# Fitting a nanobody to a bacterial response regulator domain

The surface this nanobody covered lies where a beta strand runs into a helix on a bacterial response regulatory domain-containing protein. It offers exposed backbone, several acidic side chains and a small hydrophobic patch. All structures and binding effects here were computed rather than measured, and they may be mistaken.

Target sequence: MRLLLIEDNARLGSLVRDGLIPQGFAVDWVETVEDAELAMKVATYDLLLVDLGLPDGDGLDIVRRSRRDKNATPILVLTARGGLDDRVTGLDAGADDYLVKPFQIPELAARCRALLRRPGASLGTQLAAGKGRAAERNRKVS

Starting nanobody: QVQLVETGGGLVQPGGSLRLSCTASGFSISGRLMTWYRQAPGKQRELVAVIIGAAGDSNYTDSVRGRFTISRDNTKNMVYLQMNSLKPEDTAVYYCNVRGGDSWGQGTQVTVSS

A model of the two together, with the target as the first chain:
Amino acid sequence: MRLLLIEDNARLGSLVRDGLIPQGFAVDWVETVEDAELAMKVATYDLLLVDLGLPDGDGLDIVRRSRRDKNATPILVLTARGGLDDRVTGLDAGADDYLVKPFQIPELAARCRALLRRPGASLGTQLAAGKGRAAERNRKVS
Amino acid sequence: QVQLVETGGGLVQPGGSLRLSCTASGFSISGRLMTWYRQAPGKQRELVAVIIGAAGDSNYTDSVRGRFTISRDNTKNMVYLQMNSLKPEDTAVYYCNVRGGDSWGQGTQVTVSS
Repeated sequence: MRLLLIEDNARLGSLVRDGLIPQGFAVDWVETVEDAELAMKVATYDLLLVDLGLPDGDGLDIVRRSRRDKNATPILVLTARGGLDDRVTGLDAGADDYLVKPFQIPELAARCRALLRRPGASLGTQLAAGKGRAAERNRKVS
Repeated sequence: QVQLVETGGGLVQPGGSLRLSCTASGFSISGRLMTWYRQAPGKQRELVAVIIGAAGDSNYTDSVRGRFTISRDNTKNMVYLQMNSLKPEDTAVYYCNVRGGDSWGQGTQVTVSS
């Protein structure tokens, strides 16, 4: 499973990569909107981890552009902006899940696995549980 | 601290070849987007080539596609640009970069001239 991490904080970026690689993820890491767009032109990713506060723009623009381009790749937003309005805005832009900083690596990894569960590759394993649950959980936080 | 040092430039005749090297320190290039840019006198820096990921997925600007090859050695923490079939319009200072323009080294001069 190949992830693209889009995060400008060097310490957090390193911690995320170092935490996810032992769990079997290949993690590419970029720090800007511009570099994220370059990476997505040259490689295919199974999941995007998108921080919203980037030095050259809003990470939600990455989310909106991906959906406008009809890219169905799952997107987990990472952000310090965890208010209800911020989460609704991120999900309305097309994000599949939302994780508020600070977070722990085991929770991040579990959300990555949930978003990467795909129906049916093992023939008849189109189980209802995976991707829909993550999106509904985010919208039903009370 | 992040440092990038470019080497391997020089004077070469049209049709010749050069191999540029970029030595990175202060971070691991593994999993990072690494790029080569070039800047000719009086012009803006332009993207030449990019490489990302363990598989070495890469792309090139149209004017160098098929002539230049970007590669890397994670063990040596180095990025390379093999430049073949060089043309006078390839004359520039070449830079490697690891973040979209925030850290620039000294670059290495490539001059293609008879």

Numbering runs sequentially along each chain, without an antibody scheme. In the starting model, the binder's CDR1 loop lay along target W29 and V30, CDR2 faced R2, D28 and V42, and CDR3 met E31 and D35. Each candidate was made from the best design so far, the incumbent.

## 1. R32L

With R32L, predicted binding came out weaker than the incumbent's. Binder R32 had rested against target W29, hydrogen-bonded to its backbone and formed a salt bridge with E31. Leucine touched target W29 and R17 but made neither polar link, which probably explains the loss.

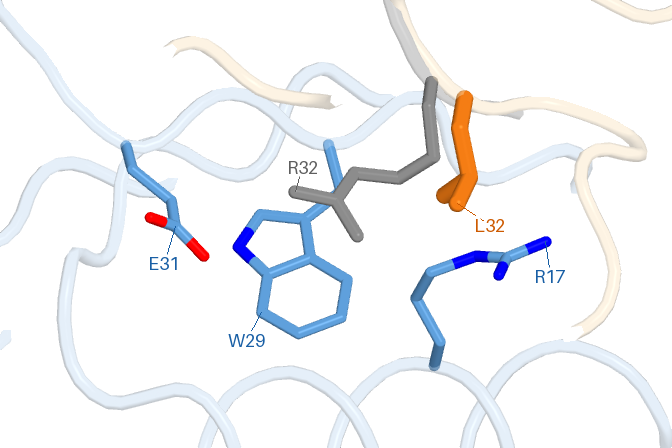
R32L beside target R17, W29 and E31, with the old side chain gray, the new one orange and target residues blue. The close-ups each come from a single predicted structure, whose polar contacts are dashed; only those that persist from model to model count as bonds in the text.

## 2. R99L

The prediction for R99L placed it far below the incumbent. In CDR3, binder R99 had supplied another salt bridge to target E31. The leucine variant could not be placed reliably, suggesting that this acidic spot needs a positive partner.

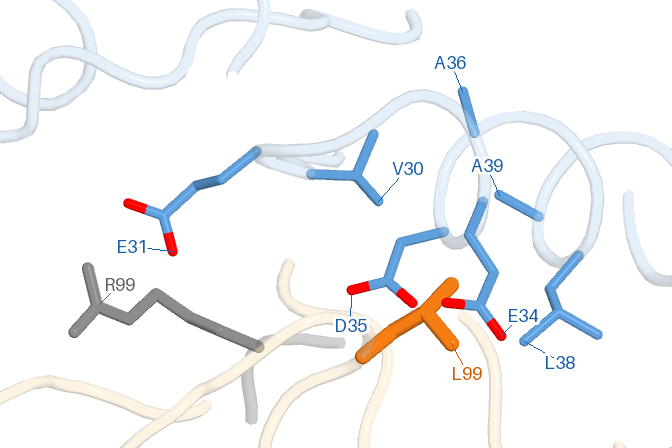
R99L overlaid on the earlier pose, near target E31, E34 and D35.

## 3. G53F

For G53F, expected binding deteriorated sharply. Binder G53 in CDR2 had only grazed target R2 and D28, and no dependable complex emerged with phenylalanine. The loop may need glycine's small size or backbone freedom here.

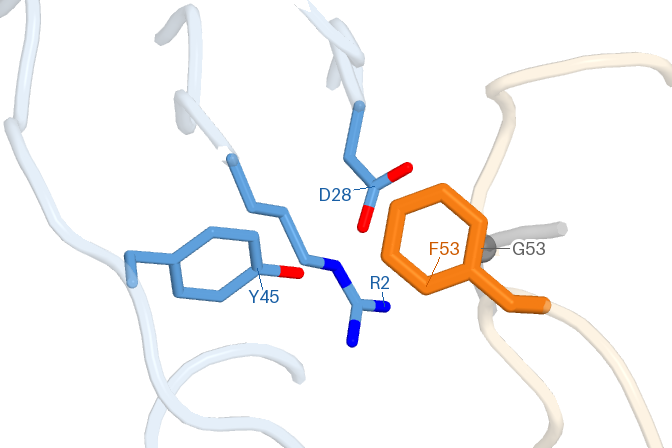
G53F overlaid on the earlier pose, near target R2, D28 and Y45.

## 4. G31W + I52Y + A54N

The computed result for G31W + I52Y + A54N was much weaker binding. Binder G31 had paired backbone to backbone with target W29, while I52 and, faintly, A54 touched target D28. The variant's position was uncertain. Crowding is plausible, but no single replacement can be blamed.

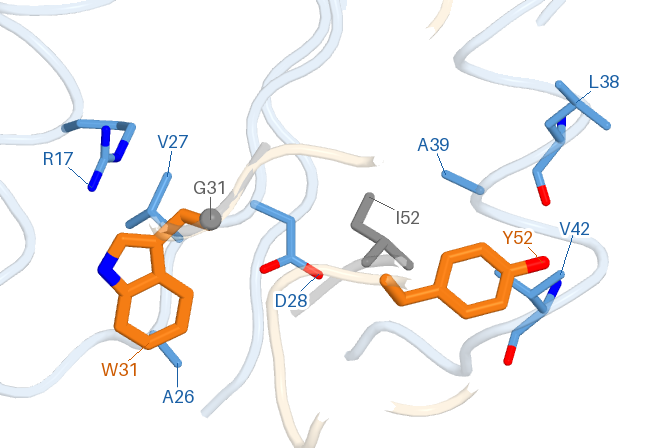
I52Y and G31W overlaid on the earlier pose, near target R17, D28 and V42.

## 5. L33R

With L33R, the modelled nanobody appeared to bind far less tightly. Binder L33 in CDR1 had nestled among target V30, L38 and A39. Arginine gave no convincing arrangement, perhaps because burying a charge in that hydrophobic patch is costly.

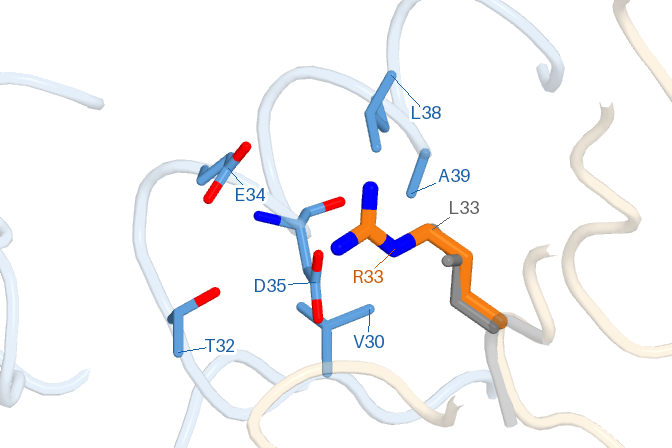
L33R overlaid on the earlier pose, near target V30, L38 and A39.

## 6. G100S

G100S was a predicted improvement and became the incumbent. Binder G100 in CDR3 had used its backbone to hydrogen-bond with target D35. Serine kept that bond, added one from its hydroxyl to D35 and leaned against target E34. A small hydrogen-bond donor seems well suited to this acidic end of the helix.

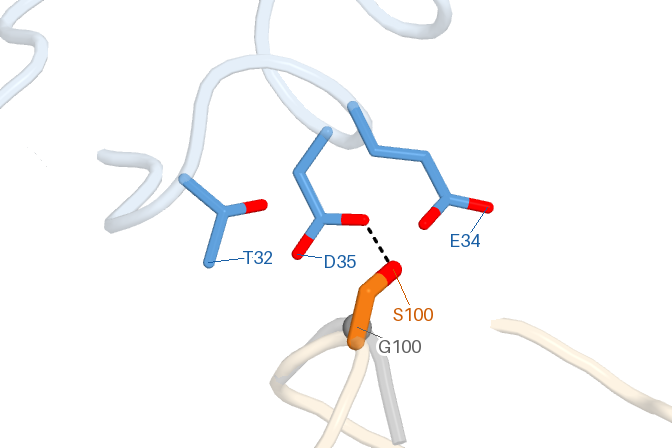
G100S beside target T32, E34 and D35.

## 7. S30L + V50A + N59Y

With S30L + V50A + N59Y, predicted binding came out about equal, so the incumbent stayed. Binder position 30 kept its backbone bond to target R17, and position 50 remained marginal. The new Y59 pressed against target L38, but binder L33, L47 and S100 lost contact with target A39, L38 and E34, respectively. Gains and losses may have cancelled.

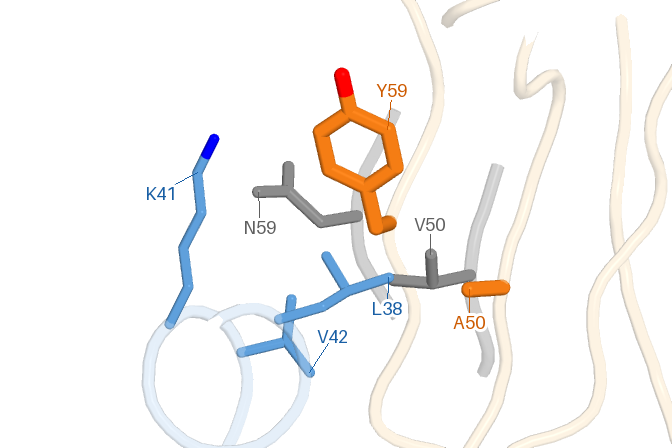
N59Y and V50A beside target L38, K41 and V42.

## 8. R99K

The calculation put R99K above the incumbent, and it was carried forward with G100S. Lysine preserved arginine's packing and salt bridge with target E31 and also reached T32, to which binder S100 gained a hydrogen bond. The slimmer cation may have let CDR3 settle more snugly.

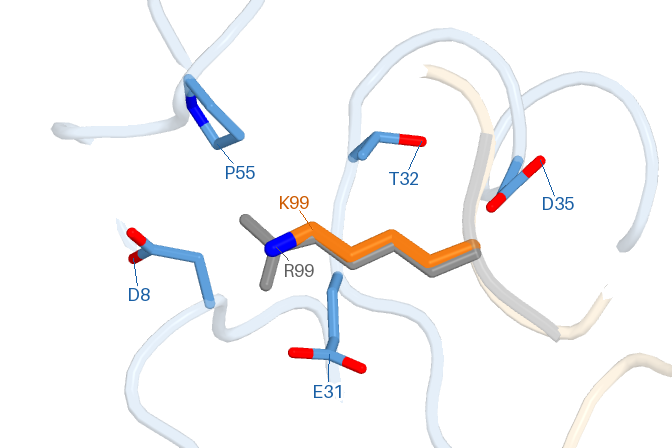
R99K beside target E31, T32 and D35.

## 9. R32Y + L33F + I52K

For R32Y + L33F + I52K, predicted binding fell steeply. These replacements removed a positive partner of target E31, enlarged the side chain facing V30, L38 and A39, and put a charge where isoleucine had met D28. No trustworthy geometry resulted, and their individual effects remain unknown.

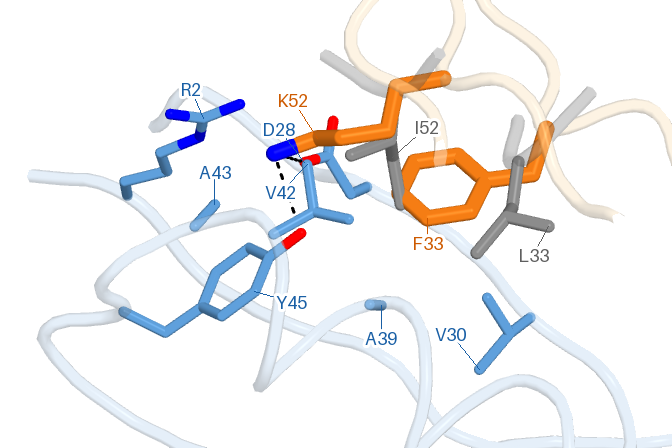
L33F and I52K near target D28, V30, A39 and V42.

## 10. L33V + G53D + S100L

L33V + G53D + S100L was computed to bind much more weakly. With no reliable complex, the reasons are conjecture: valine may underfill the hydrophobic patch, aspartate could repel target D28, and leucine lacks the hydroxyl that had bonded to target T32 and D35.

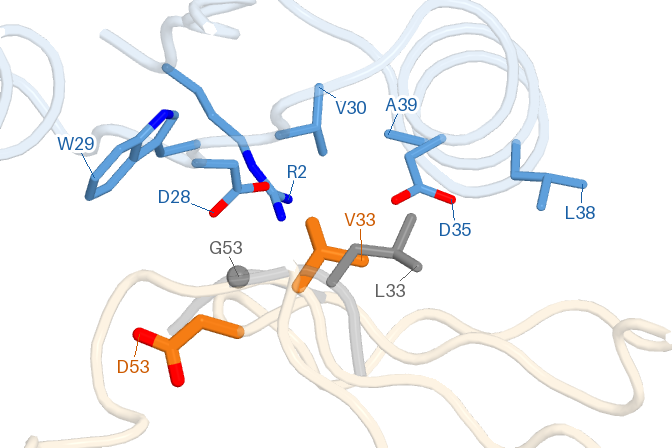
L33V and G53D near target D28, V30, L38 and A39.

## 11. G101T

With G101T, the modelled binder appeared to hold about as tightly, and the replacement was not kept. Binder G101 in CDR3 had made no lasting contact. Threonine reached target T32, P55 and D56, and binder S100 gained a hydrogen bond to target E34. The contacts do not explain why this brought no benefit.

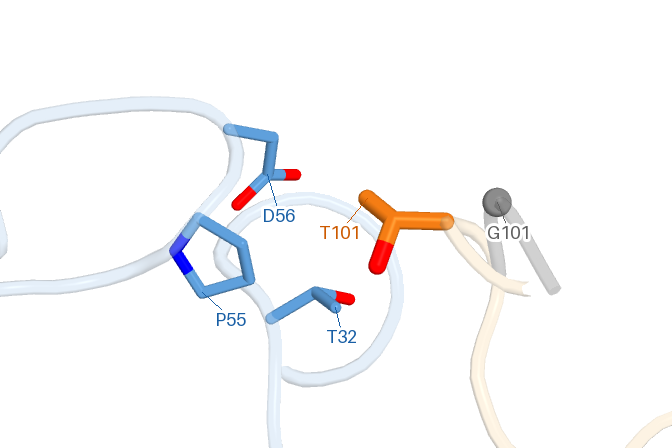
G101T beside target T32, P55 and D56.

## 12. G31N + G53W + S58F

G31N + G53W + S58F was a large predicted regression. Binder N31 retained the backbone pairing with target W29, while the new aromatic residues merely brushed target D28 and V42. Binder I52 gained contact with target A39, but S30 lost its bond to target R17 and D57 its contact with target A43. The added bulk may have shifted the loops.

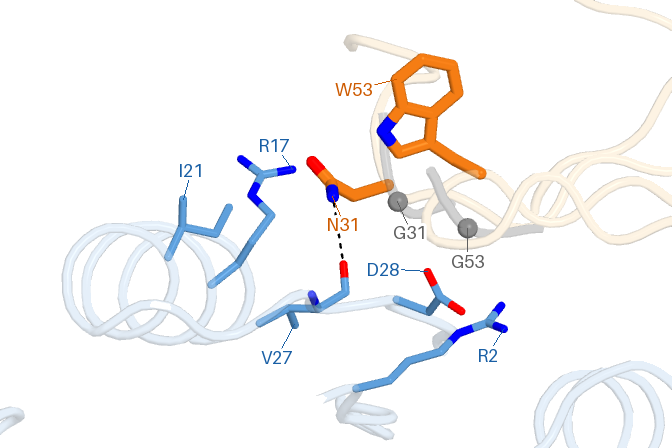
G31N and G53W near target R2, R17 and D28.

## 13. T35L

With T35L, computed binding came out weaker. Binder T35 had skimmed target L38, and leucine only skimmed L38 and D35. Binder L33 traded target A39 for D35, while V50 and K99 lost their packing against target L38 and E31, respectively. The larger side chain probably disturbed its neighbours.

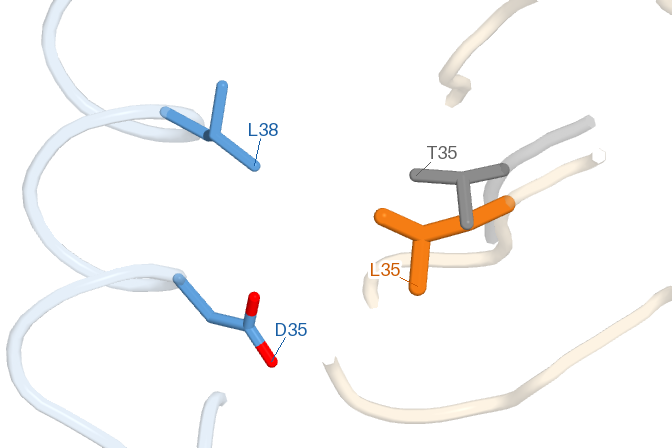
T35L beside target D35 and L38.

## 14. S30A + R32W + L33Q

Modelling placed S30A + R32W + L33Q far below the incumbent. The original CDR1 residues had engaged target R17, W29, E31 and the hydrophobic patch, and the variant found no well-defined fit. Losing arginine's charge and making position 33 polar could both have contributed.

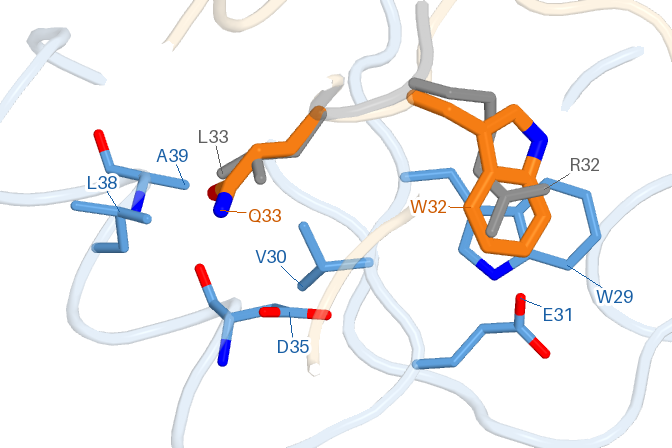
L33Q and R32W overlaid on the earlier pose, near target W29, E31 and L38.

## 15. R32Y + I52E + S100D

For R32Y + I52E + S100D, expected binding worsened greatly. The candidate gave up a salt bridge to target E31 and introduced acids at positions that had faced target D28, E34 and D35. Its placement was unresolved, but charge repulsion is a reasonable suspect.

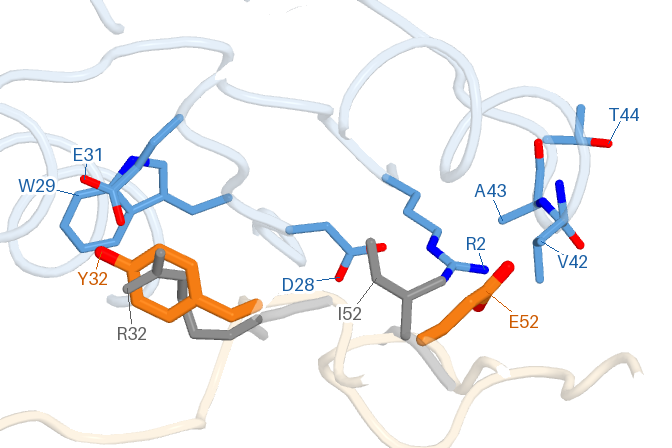
I52E and R32Y overlaid on the earlier pose, near target D28, W29 and E31.

## 16. V50A + I52A + A54S

The computed result for V50A + I52A + A54S was tighter binding, and all three CDR2 replacements joined the incumbent. Binder A50 still met target L38, while A52 gave up isoleucine's packing against target D28. Where A54 had hardly reached, S54 hydrogen-bonded to target R2 and D28. The binder backbone at 53 and 54 also bonded to D28, and binder L33 and N59 gained contact with target D35 and V42, respectively.

Smaller side chains may have let the loop approach closely enough for these bonds, though the credit belongs to the group.

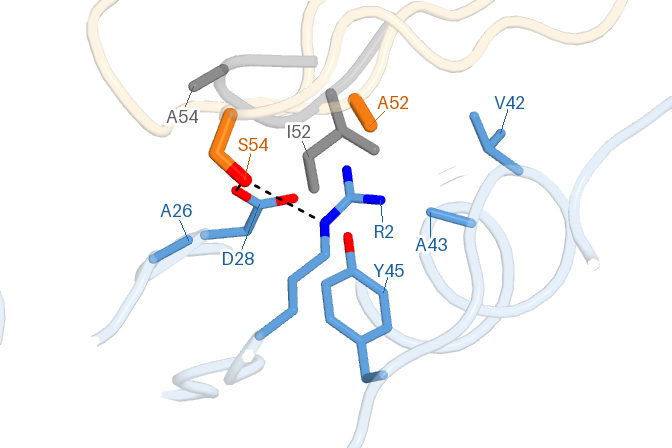
I52A and A54S near target R2, D28 and Y45, with the old binder overlaid on the new pose.

## 17. A50E

With A50E, the modelled binder appeared to bind far less tightly. Alanine had touched target L38, and glutamate reached both L38 and V42, while binder L47 and N59 lost their contacts there. A charge against these hydrophobic residues probably outweighed a regained hydrogen bond from binder S100 to target D35.

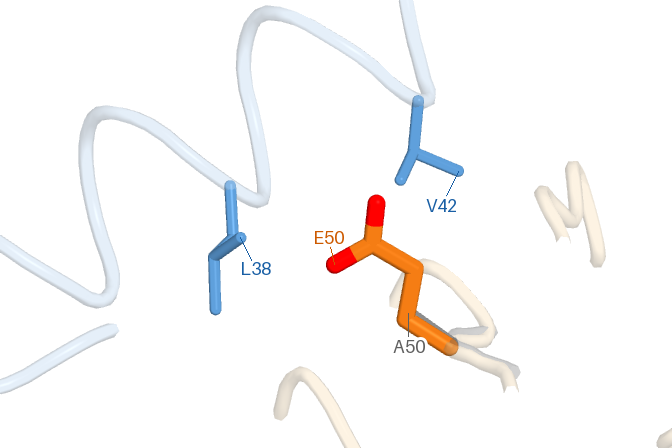
A50E beside target L38 and V42.

## 18. A52V

A52V brought essentially no predicted change, and alanine stayed. Where alanine had made only glancing contacts, valine packed against target D28 and V42 and bonded through its backbone to R2. Binder G53 and S54 lost hydrogen bonds to target D28 and R2, respectively, apparently an even trade.

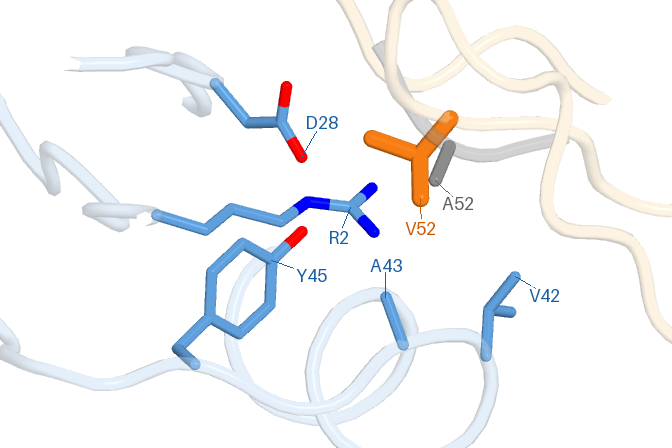
A52V beside target R2, D28 and V42.

## What this target wants from a binder

The best design carried V50A + I52A + A54S + R99K + G100S. It was predicted to bind far better than the starting nanobody, with a confidently modelled interface.

Final nanobody: QVQLVETGGGLVQPGGSLRLSCTASGFSISGRLMTWYRQAPGKQRELVAAIAGSAGDSNYTDSVRGRFTISRDNTKNMVYLQMNSLKPEDTAVYYCNVKSGDSWGQGTQVTVSS

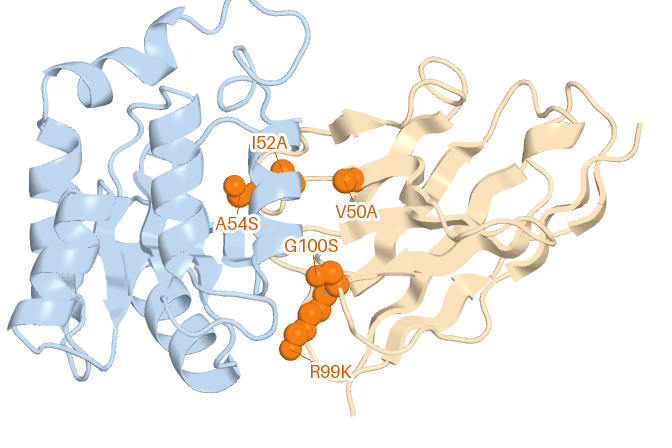
The final complex, with the target pale blue, the binder pale orange and side chains that differ from the start as orange spheres.

The predictions favored a hydrophobic centre with a polar rim. Binder L33 covered the patch around target V30, L38 and A39, supported by L47 and a small nonpolar residue at 50, while G31 paired with the target strand. Target E31 was best served by positive charges at binder 32 and 99, with lysine preferred at 99. Serines at binder 54 and 100 offered hydrogen bonds around target D28 and D35, and binder D57 paired with target R2. Binder position 52 accepted alanine or valine.

The predictions disfavored charge at binder 33 or 50, leucine at 32, 35 or 99, and replacing G53. Acids facing the target's acids also looked unfavorable, although they were tried only in combinations. Extra contacts alone did not ensure better predicted binding.